Interviewer: The target is gamma-interferon-inducible lysosomal thiol reductase, with this sequence: EAVSLELYAESLCPGCRAFTTGQLYGTWLLLGDIMNVTLVPYGNAQEKHDGDKWVFTCQHGPNECLGNLLQACLIHYLPNNADHVPIIYCMEAAENPVSAASQCAALLAPTLNWQQVETCANGTLGNQLMHSNAQLTDALNPPHKYVPWIVFNGAHTEEIQNKAMEALLPMVCSAYKGELPAACGKLTHCLKRKCKLCVDA

The starting minibinder is: SDEEAEKFLDKVERFLEQYEKIVKLVGRDPGSRTKRPFSFAYALMKFMLDILKKFEKEDLSPAVKKRIKRAIKRLEYYIEAYEKSQ

Predicted complex (target, then binder):
């Protein structure tokens, strides 16, 4: 059974960006066939109902809200990890995730209709998707106290959080019950020595 | 085995294709002064290189060994470029 990793994050948080471009991307690239990644952009945002829509206030300003919306819409139209994870990695690696989004999508998913994603992010669909992310985030038990917030195989503990931030790849290898990919089998020396990939977050 | 090696090679080749595109877009290629966001890519490339070199020592088919050598050469190119830029 695949290892489940849920990341509750926000688009402009330095810690979230570091985790996404570091531990998450590298681990998913090597171990994606034994893990399911669920990205939930919302983080420390707030929402209030205003007529027929939700109004969001984001920790790092309106640009973070737009980045969250773009990511939610990308995941909606490209639901497989192999399709959306590289694009979100590209956004988080760029100087400005929001302004890079269309270029990242064009490079990594050239058949995606970018206008459709923009319409989603600025319209009713994106509004509903972000509210759904707000509901998922607000339903966390225990309640999240910071971002990035990691739920690993349905659980969040400080031990889980710290281990994921330091060395996600060996954590996934250790949790998987089936036949391990080559990256897990040939990592033994690296794990013991906490090599650069395994420990730098 | 050939199957294990081929699965790993698929991941390396996909990474290299995506990495080349992303570096050009974000302006942080291996020869650039601004390498900090891509320090994890360097570590990942060195990790993949190590694994490929271990596969190279196994009794694998000539076709798979050819793919391994090609991937090693591509990884070494980017690794060396990054190290020279430091």
């Amino acid at each position: 059974e695949a290892v489940s990793l849920e990341l509750y994050a926000e688009s402009l948080c330095p810690g979230c960006r570091a985790f996404t471009t570091g531990q998450l991307y590298g681990t998913w690239l090597l171990l994606g066939d034994i893990m399911n990644v669920t990205l939930v952009p919302y983080g420390n945002a707030q929402e209030k109902h205003d007529g027929d829509k939700w109004v969001f206030t984001c920790q790092h300003g309106p640009n973070e809200c737009l980045g969250n919306l773009l990511q939610a819409c990308l995941i909606h139209y490209l639901p497989n990890n192999a399709d959306h994870v590289p694009i979100i990695y590209c956004m988080e690696a760029a100087e400005n995730p929001v302004s890079a989004a269309s270029q990242c999508a064009a490079l990594l998913a050239p058949t995606l209709n970018w206008q459709q994603v923009e319409t989603c992010a600025n319209g009713t669909l994106g509004n509903q998707l972000m509210h759904s992310n707000a509901q998922l985030t607000d339903a966390l038990n225990p309640p999240h106290k910071y971002v990035p917030w990691i739920v690993f195989n349905g659980a969040h503990t400080e031990e889980i959080q710290n281990k994921a931030m330091e060395a996600l790849l060996p954590m996934v290898c250790s949790a998987y019950k089936g036949e391990l990919p080559a990256a897990c089998g040939k990592l033994t020396h690296c794990l013991k020595r906490k090599c650069k990939l395994c420990v730098d977050a | 085995s050939d199957e294990e090696a081929e699965k790993f090679l698929d991941k390396v080749e996909r990474f290299l294709e995506q990495y080349e595109k992303i570096v050009k877009l974000v302006g942080r290629d291996p020869g650039s002064r601004t390498k900090r966001p891509f320090s994890f890519a360097y570590a990942l490339m060195k990790f993949m290189l190590d694994i490929l070199k271990k596969f190279e020592k196994e009794d694998l088919s000539p076709a798979v060994k050819k793919r391994i050598k090609r991937a090693i050469k591509r990884l070494e190119y980017y690794i060396e470029a990054y190290e020279k830029s430091q």

Designer: All structures and binding changes here are computed predictions, not measurements.

Interviewer: The first variant changes the binder's I to S at position 22 and I to Q at position 51. What happens?

Designer: I22, in helix 1, rests against target Y89, C90 and L108, and I51, in helix 2, against target A183 and K186. Computed binding goes down sharply. No reliable pose emerges, probably because polar groups replace two hydrophobic contacts, though neither change can be blamed alone.

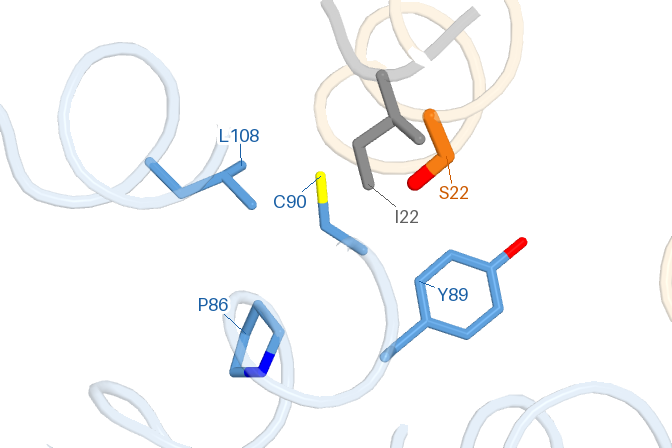
I to S at position 22, with the old side chain gray, the new one orange, and target P86, Y89, C90 and L108 blue. Throughout, dashed lines are the polar contacts of just the one model drawn; the description keeps to bonds found in a majority of the models.

Interviewer: What about Q to D at position 18?

Designer: Q18, in helix 1, hydrogen bonds to target Y25 and touches P86 and L108. The modelled interface improves, so this becomes the parent sequence. The shorter aspartate keeps only the L108 contact, the pose shifts, and binder K11 loses its hydrogen bond to the backbone of target L30. These losses don't explain the gain.

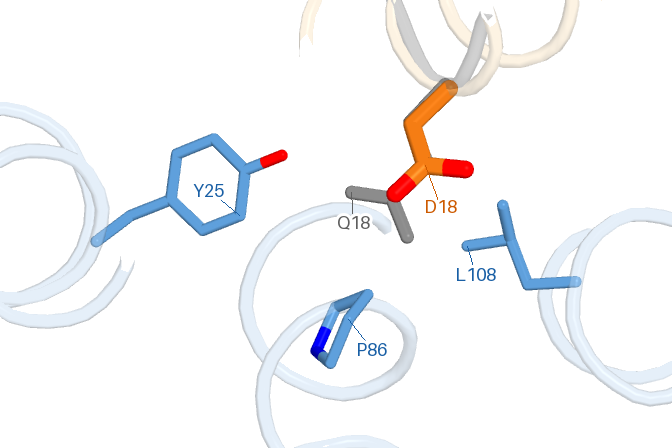
Q to D at position 18, beside target Y25, P86 and L108.

Interviewer: And A to G at position 43 with L to Q at position 44?

Designer: In helix 2, A43 grazes target L191 and L44 lies against target G26. Predicted binding is much weaker. G43 has no lasting contact, Q44 still meets G26, and binder D18 gains a hydrogen bond to target Y25. Glycine may loosen the helix, or glutamine may suit this nonpolar surface poorly.

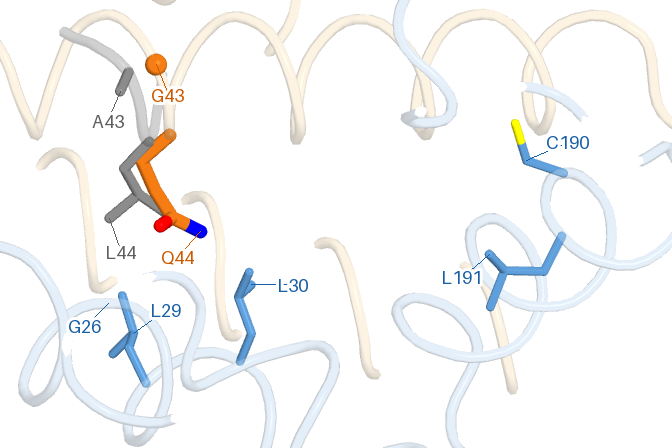
A to G at position 43 and L to Q at position 44, with target G26, L30 and L191.

Interviewer: How about D to E at position 18 with L to V at position 25?

Designer: D18 touches target L108, while L25, further along helix 1, covers target Q103, C104 and L107. Computed binding holds about level, and the parent sequence stays. E18 adds target P86 and a hydrogen bond to Y25, and V25 trades L107 for C90. The pose moves, and binder F55 and E58 lose target K186, so gains and losses may cancel.

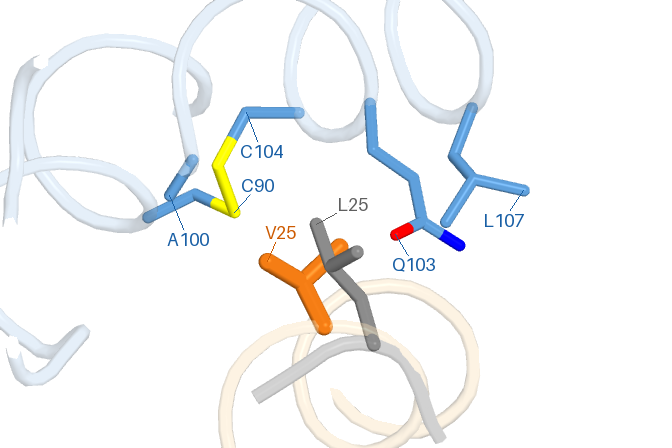
L to V at position 25, near target C90, Q103, C104 and L107.

Interviewer: What does R to F at position 14 do?

Designer: R14, in helix 1, hydrogen bonds to the backbone of target A82. Predicted binding is essentially unchanged, so arginine stays. The ring settles against target W28, L29 and P86, plausibly replacing the polar bond with packing of similar worth.

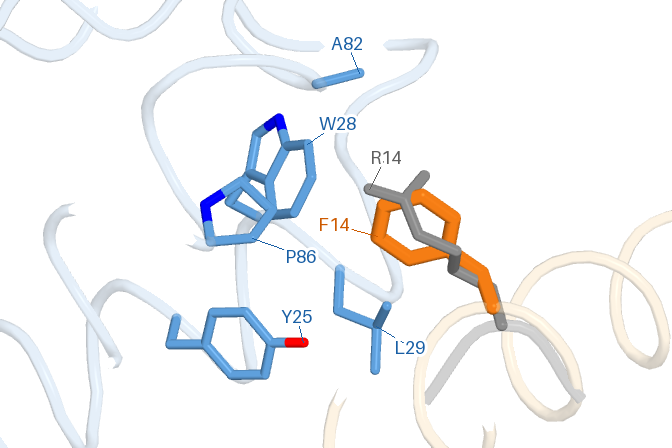
R to F at position 14, with target W28, L29, A82 and P86.

Interviewer: Take D to P at position 18 and V to T at position 26.

Designer: D18 contacts target L108, and V26, also in helix 1, contacts target A94. The pair is predicted to destabilize the complex greatly, and the binder cannot be placed with confidence. Proline lacks the backbone hydrogen that a helix needs, making it a suspect, but threonine may contribute.

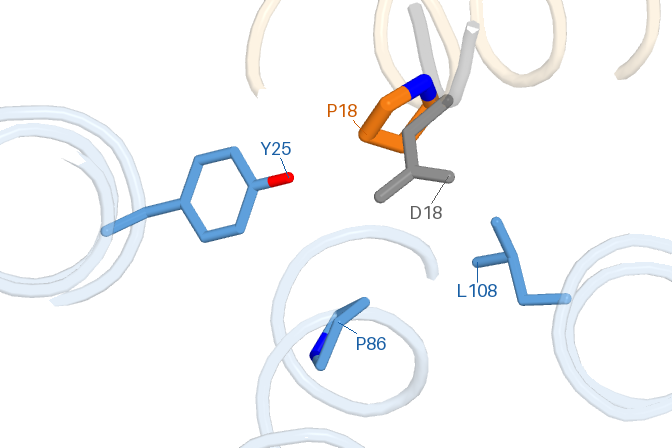
D to P at position 18, near target Y25, P86 and L108.

Interviewer: What follows from F to K at position 47?

Designer: F47, in helix 2, sits among target L30, L169, L187 and L191. Computed binding goes down. Lysine retains only L169, the binder shifts, and its I51, K54 and F55 lose their packing against target K186. A charged side chain probably cannot fill this leucine cluster as the ring does.

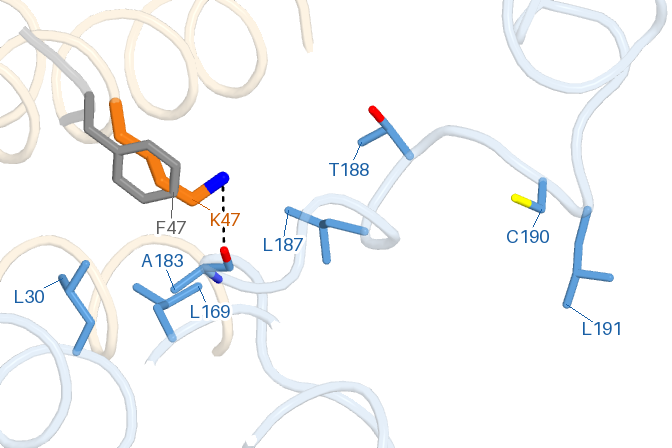
F to K at position 47, among target L30, L169, L187 and L191.

Interviewer: And F to R at position 15 with F to S at position 55?

Designer: F15, in helix 1, leans on target Y25 and L29, and F55, in helix 2, on target A182 and K186. The modelled interface deteriorates severely, leaving no dependable pose. Losing aromatic packing from both helices is the likely cause, though their shares are unknown.

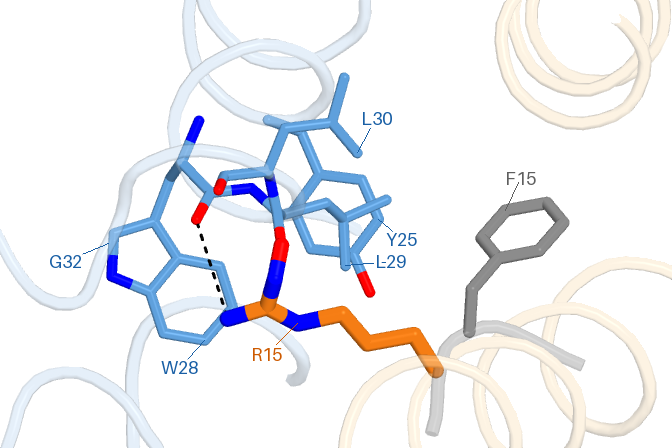
F to R at position 15, beside target Y25, W28 and L29.

Interviewer: How does K to Y at position 21 fare?

Designer: K21, in helix 1, lies against target L107. Predicted binding is far weaker. Tyrosine keeps that contact, but the pose moves, separating binder I22 from target L108 and binder F55 from target K186. The bulky ring may disturb how both helices sit.

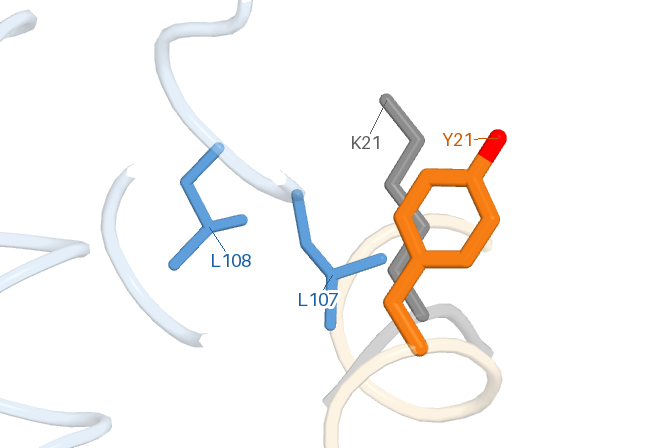
K to Y at position 21, with target L107 and L108.

Interviewer: What about F to A at position 55?

Designer: F55 covers target A182 and K186, and with alanine there, computed binding goes down steeply. A55 makes no stable contact, the binder shifts, and its loop residue E58 loses a salt bridge to target K186. This single change suggests that the large ring anchors that end of the interface.

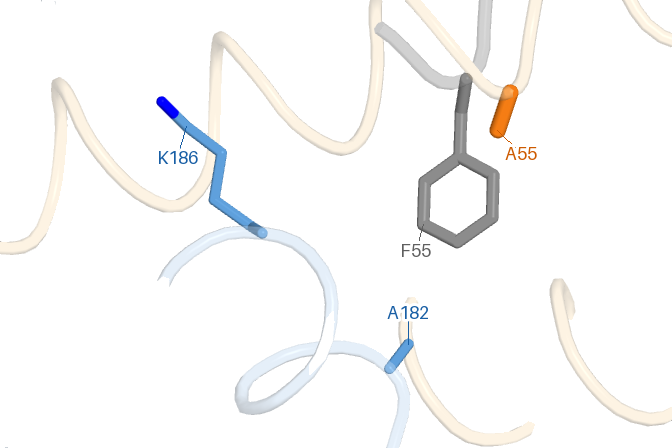
F to A at position 55, beside target A182 and K186.

Interviewer: Consider K to E at position 11 with V to N at position 26.

Designer: K11, in helix 1, forms a salt bridge with target D33, and V26 touches target A94. The modelled interface deteriorates badly, with no trustworthy pose. Glutamate would be expected to repel target D33, but making position 26 polar could also matter.

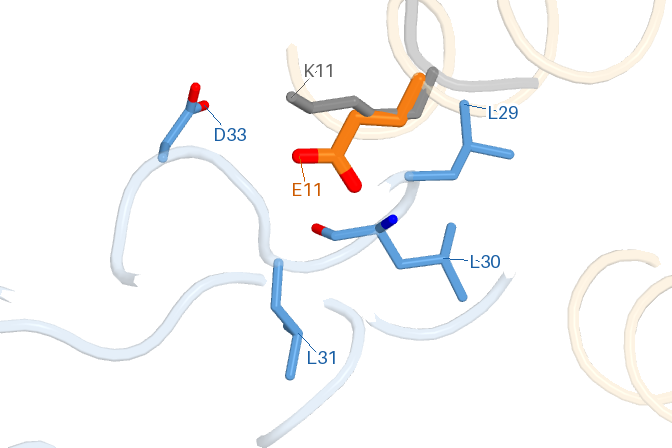
K to E at position 11, laid onto the parent sequence's pose, near target L29, L30 and D33.

Interviewer: And K to Y at position 21 together with I to M at position 22?

Designer: K21 meets target L107, and I22 meets target Y89, C90 and L108. Predicted binding is much weaker. Y21 stays on L107, M22 exchanges L108 for A93, and in the altered pose binder F15 loses target Y25. Tyrosine alone has a similarly large cost, so methionine's effect is unclear.

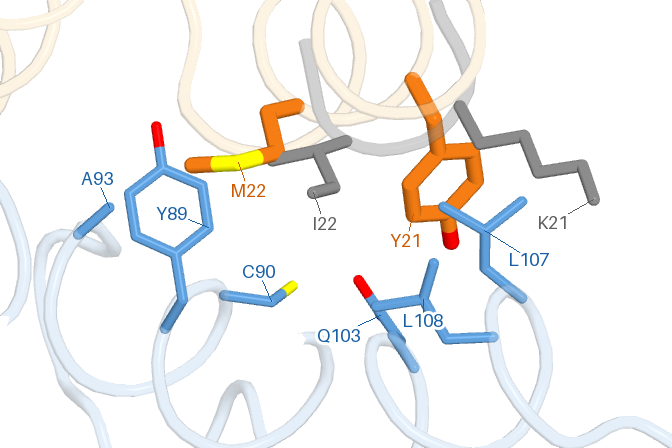
K to Y at position 21 and I to M at position 22, with target Y89, C90, A93, L107 and L108.

Interviewer: What comes of R to D at position 33 and F to D at position 40?

Designer: Both lie in helix 2, where R33 has no regular partner and F40 rests on target T21 and G22. The pair is predicted to stabilize the complex and enters the parent sequence. D40 keeps both contacts and adds hydrogen bonds to T21 and the backbone of G22, while binder D33 has no consistent contact. The new bonds are a plausible reason, but neither change is isolated.

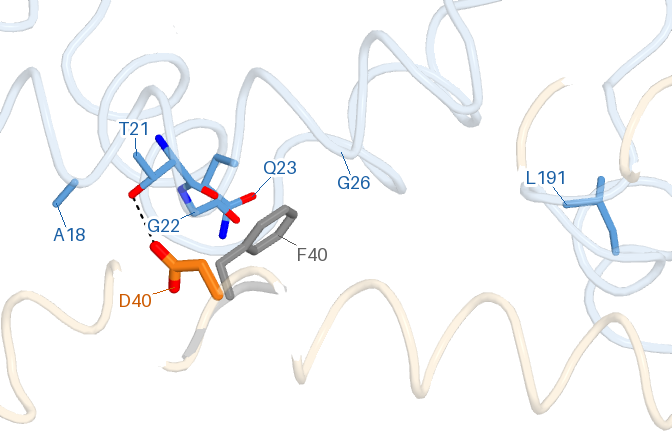
F to D at position 40, near target A18, T21 and G22.

Interviewer: How about D to P at position 18 with I to T at position 51?

Designer: D18 touches target L108, and I51 touches target A183. Computed binding goes down a long way. P18 only brushes target Y25 and L108, and T51 has no persistent contact. Binder R14 and F15 also lose target A82 and Y25, respectively, which would fit proline distorting helix 1, although either change could be responsible.

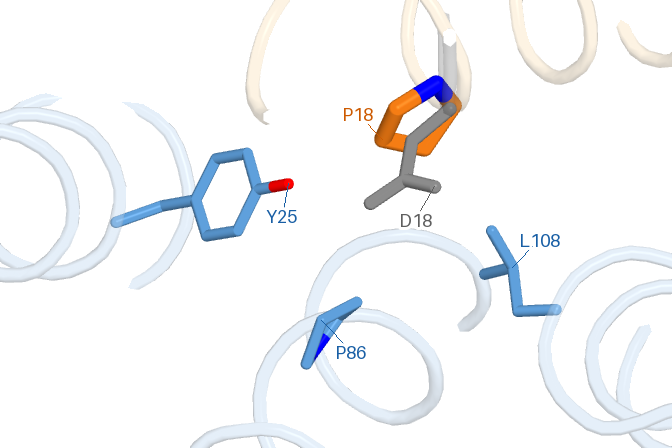
D to P at position 18, with target Y25, P86 and L108.

Interviewer: What does L to V at position 25 do by itself?

Designer: L25 now contacts target Q103 and C104. The modelled interface is about as good as before, and leucine stays. Valine adds target C90 and A100, while binder V26 loses C90, so the packing seems mainly to be redistributed.

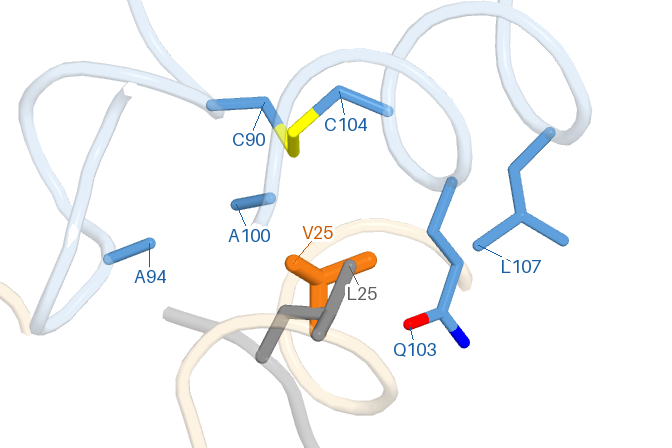
L to V at position 25, beside target C90, A100, Q103 and C104.

Interviewer: And P to A at position 37?

Designer: P37, in helix 2, just skims target T21. Predicted binding is stronger, and the change joins the parent sequence. Alanine fits against target T21 and A93, and binder K21 gains a hydrogen bond to the backbone of target L107. A small, helix-favoring residue probably lets this stretch sit more snugly.

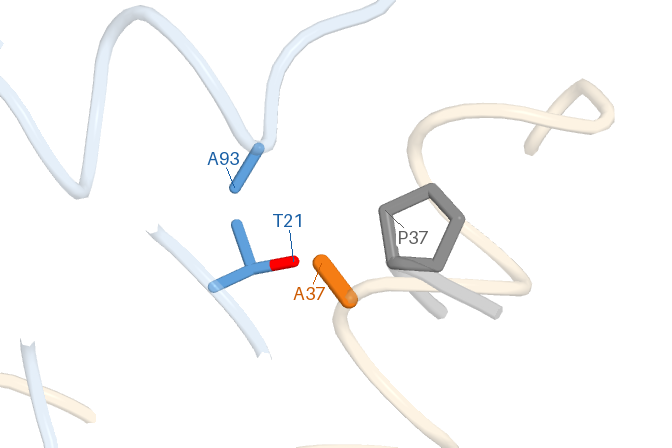
P to A at position 37, near target T21 and A93.

Interviewer: What about D to N at position 33?

Designer: In the current parent sequence, binder D33 forms a salt bridge with target R17, and its backbone hydrogen bonds to target E95, whose like charge lies close. Computed binding hardly moves, so aspartate stays. Asparagine hydrogen bonds to both residues. Removing an attraction and a repulsion together may balance out.

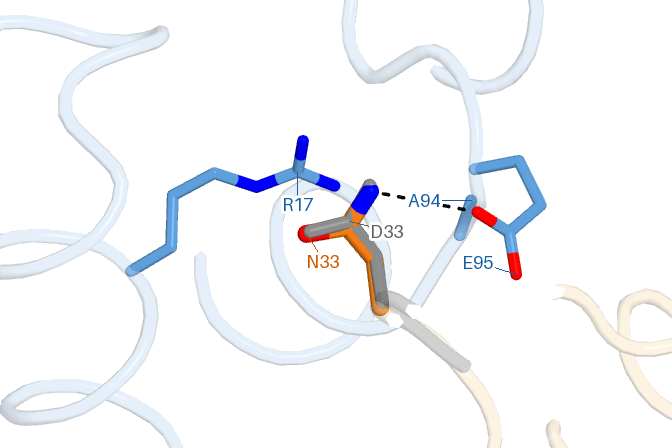
D to N at position 33, with target R17, A94 and E95.

Interviewer: Which design is best overall?

Designer: It carries Q to D at position 18, R to D at position 33, P to A at position 37 and F to D at position 40. Its interface is confidently modelled, and predicted binding is far stronger than at the start. Its sequence is: SDEEAEKFLDKVERFLEDYEKIVKLVGRDPGSDTKRAFSDAYALMKFMLDILKKFEKEDLSPAVKKRIKRAIKRLEYYIEAYEKSQ

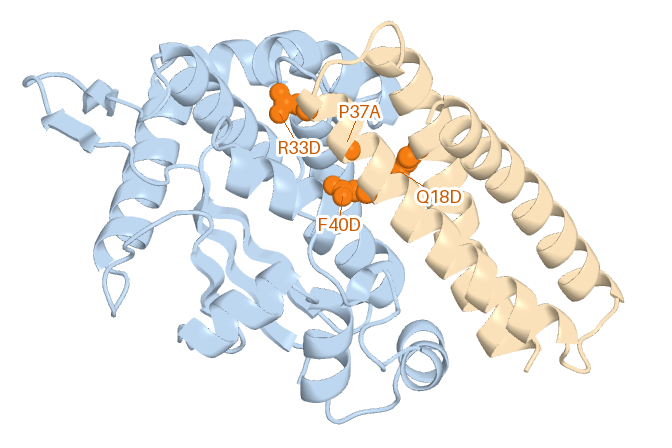
The whole final complex, with the target pale blue, the binder pale orange and the side chains that differ from the start as orange spheres.

Interviewer: What does this target want from a binder?

Designer: The predictions favor hydrophobic side chains along both helices. In helix 1, F15 lies on target Y25 and L29, I22 on Y89, C90 and L108, and leucine or valine at position 25 on Q103 and C104. In helix 2, L44 and F47 meet target L30, while I51 and F55 meet target K186. The evidence is clearest for the rings at positions 47 and 55, each changed alone.

Around that core, the favored design pairs binder K11 with target D33 and binder E58 with target K186. Binder position 18 suits aspartate, 33 takes aspartate or asparagine, 37 prefers alanine to proline, and 40 accommodates a hydrogen-bonding aspartate. The predictions argue against small or polar replacements in the core and against tyrosine at position 21. From paired changes only, they also caution against adding proline or glycine within the helices and reversing the charge at position 11.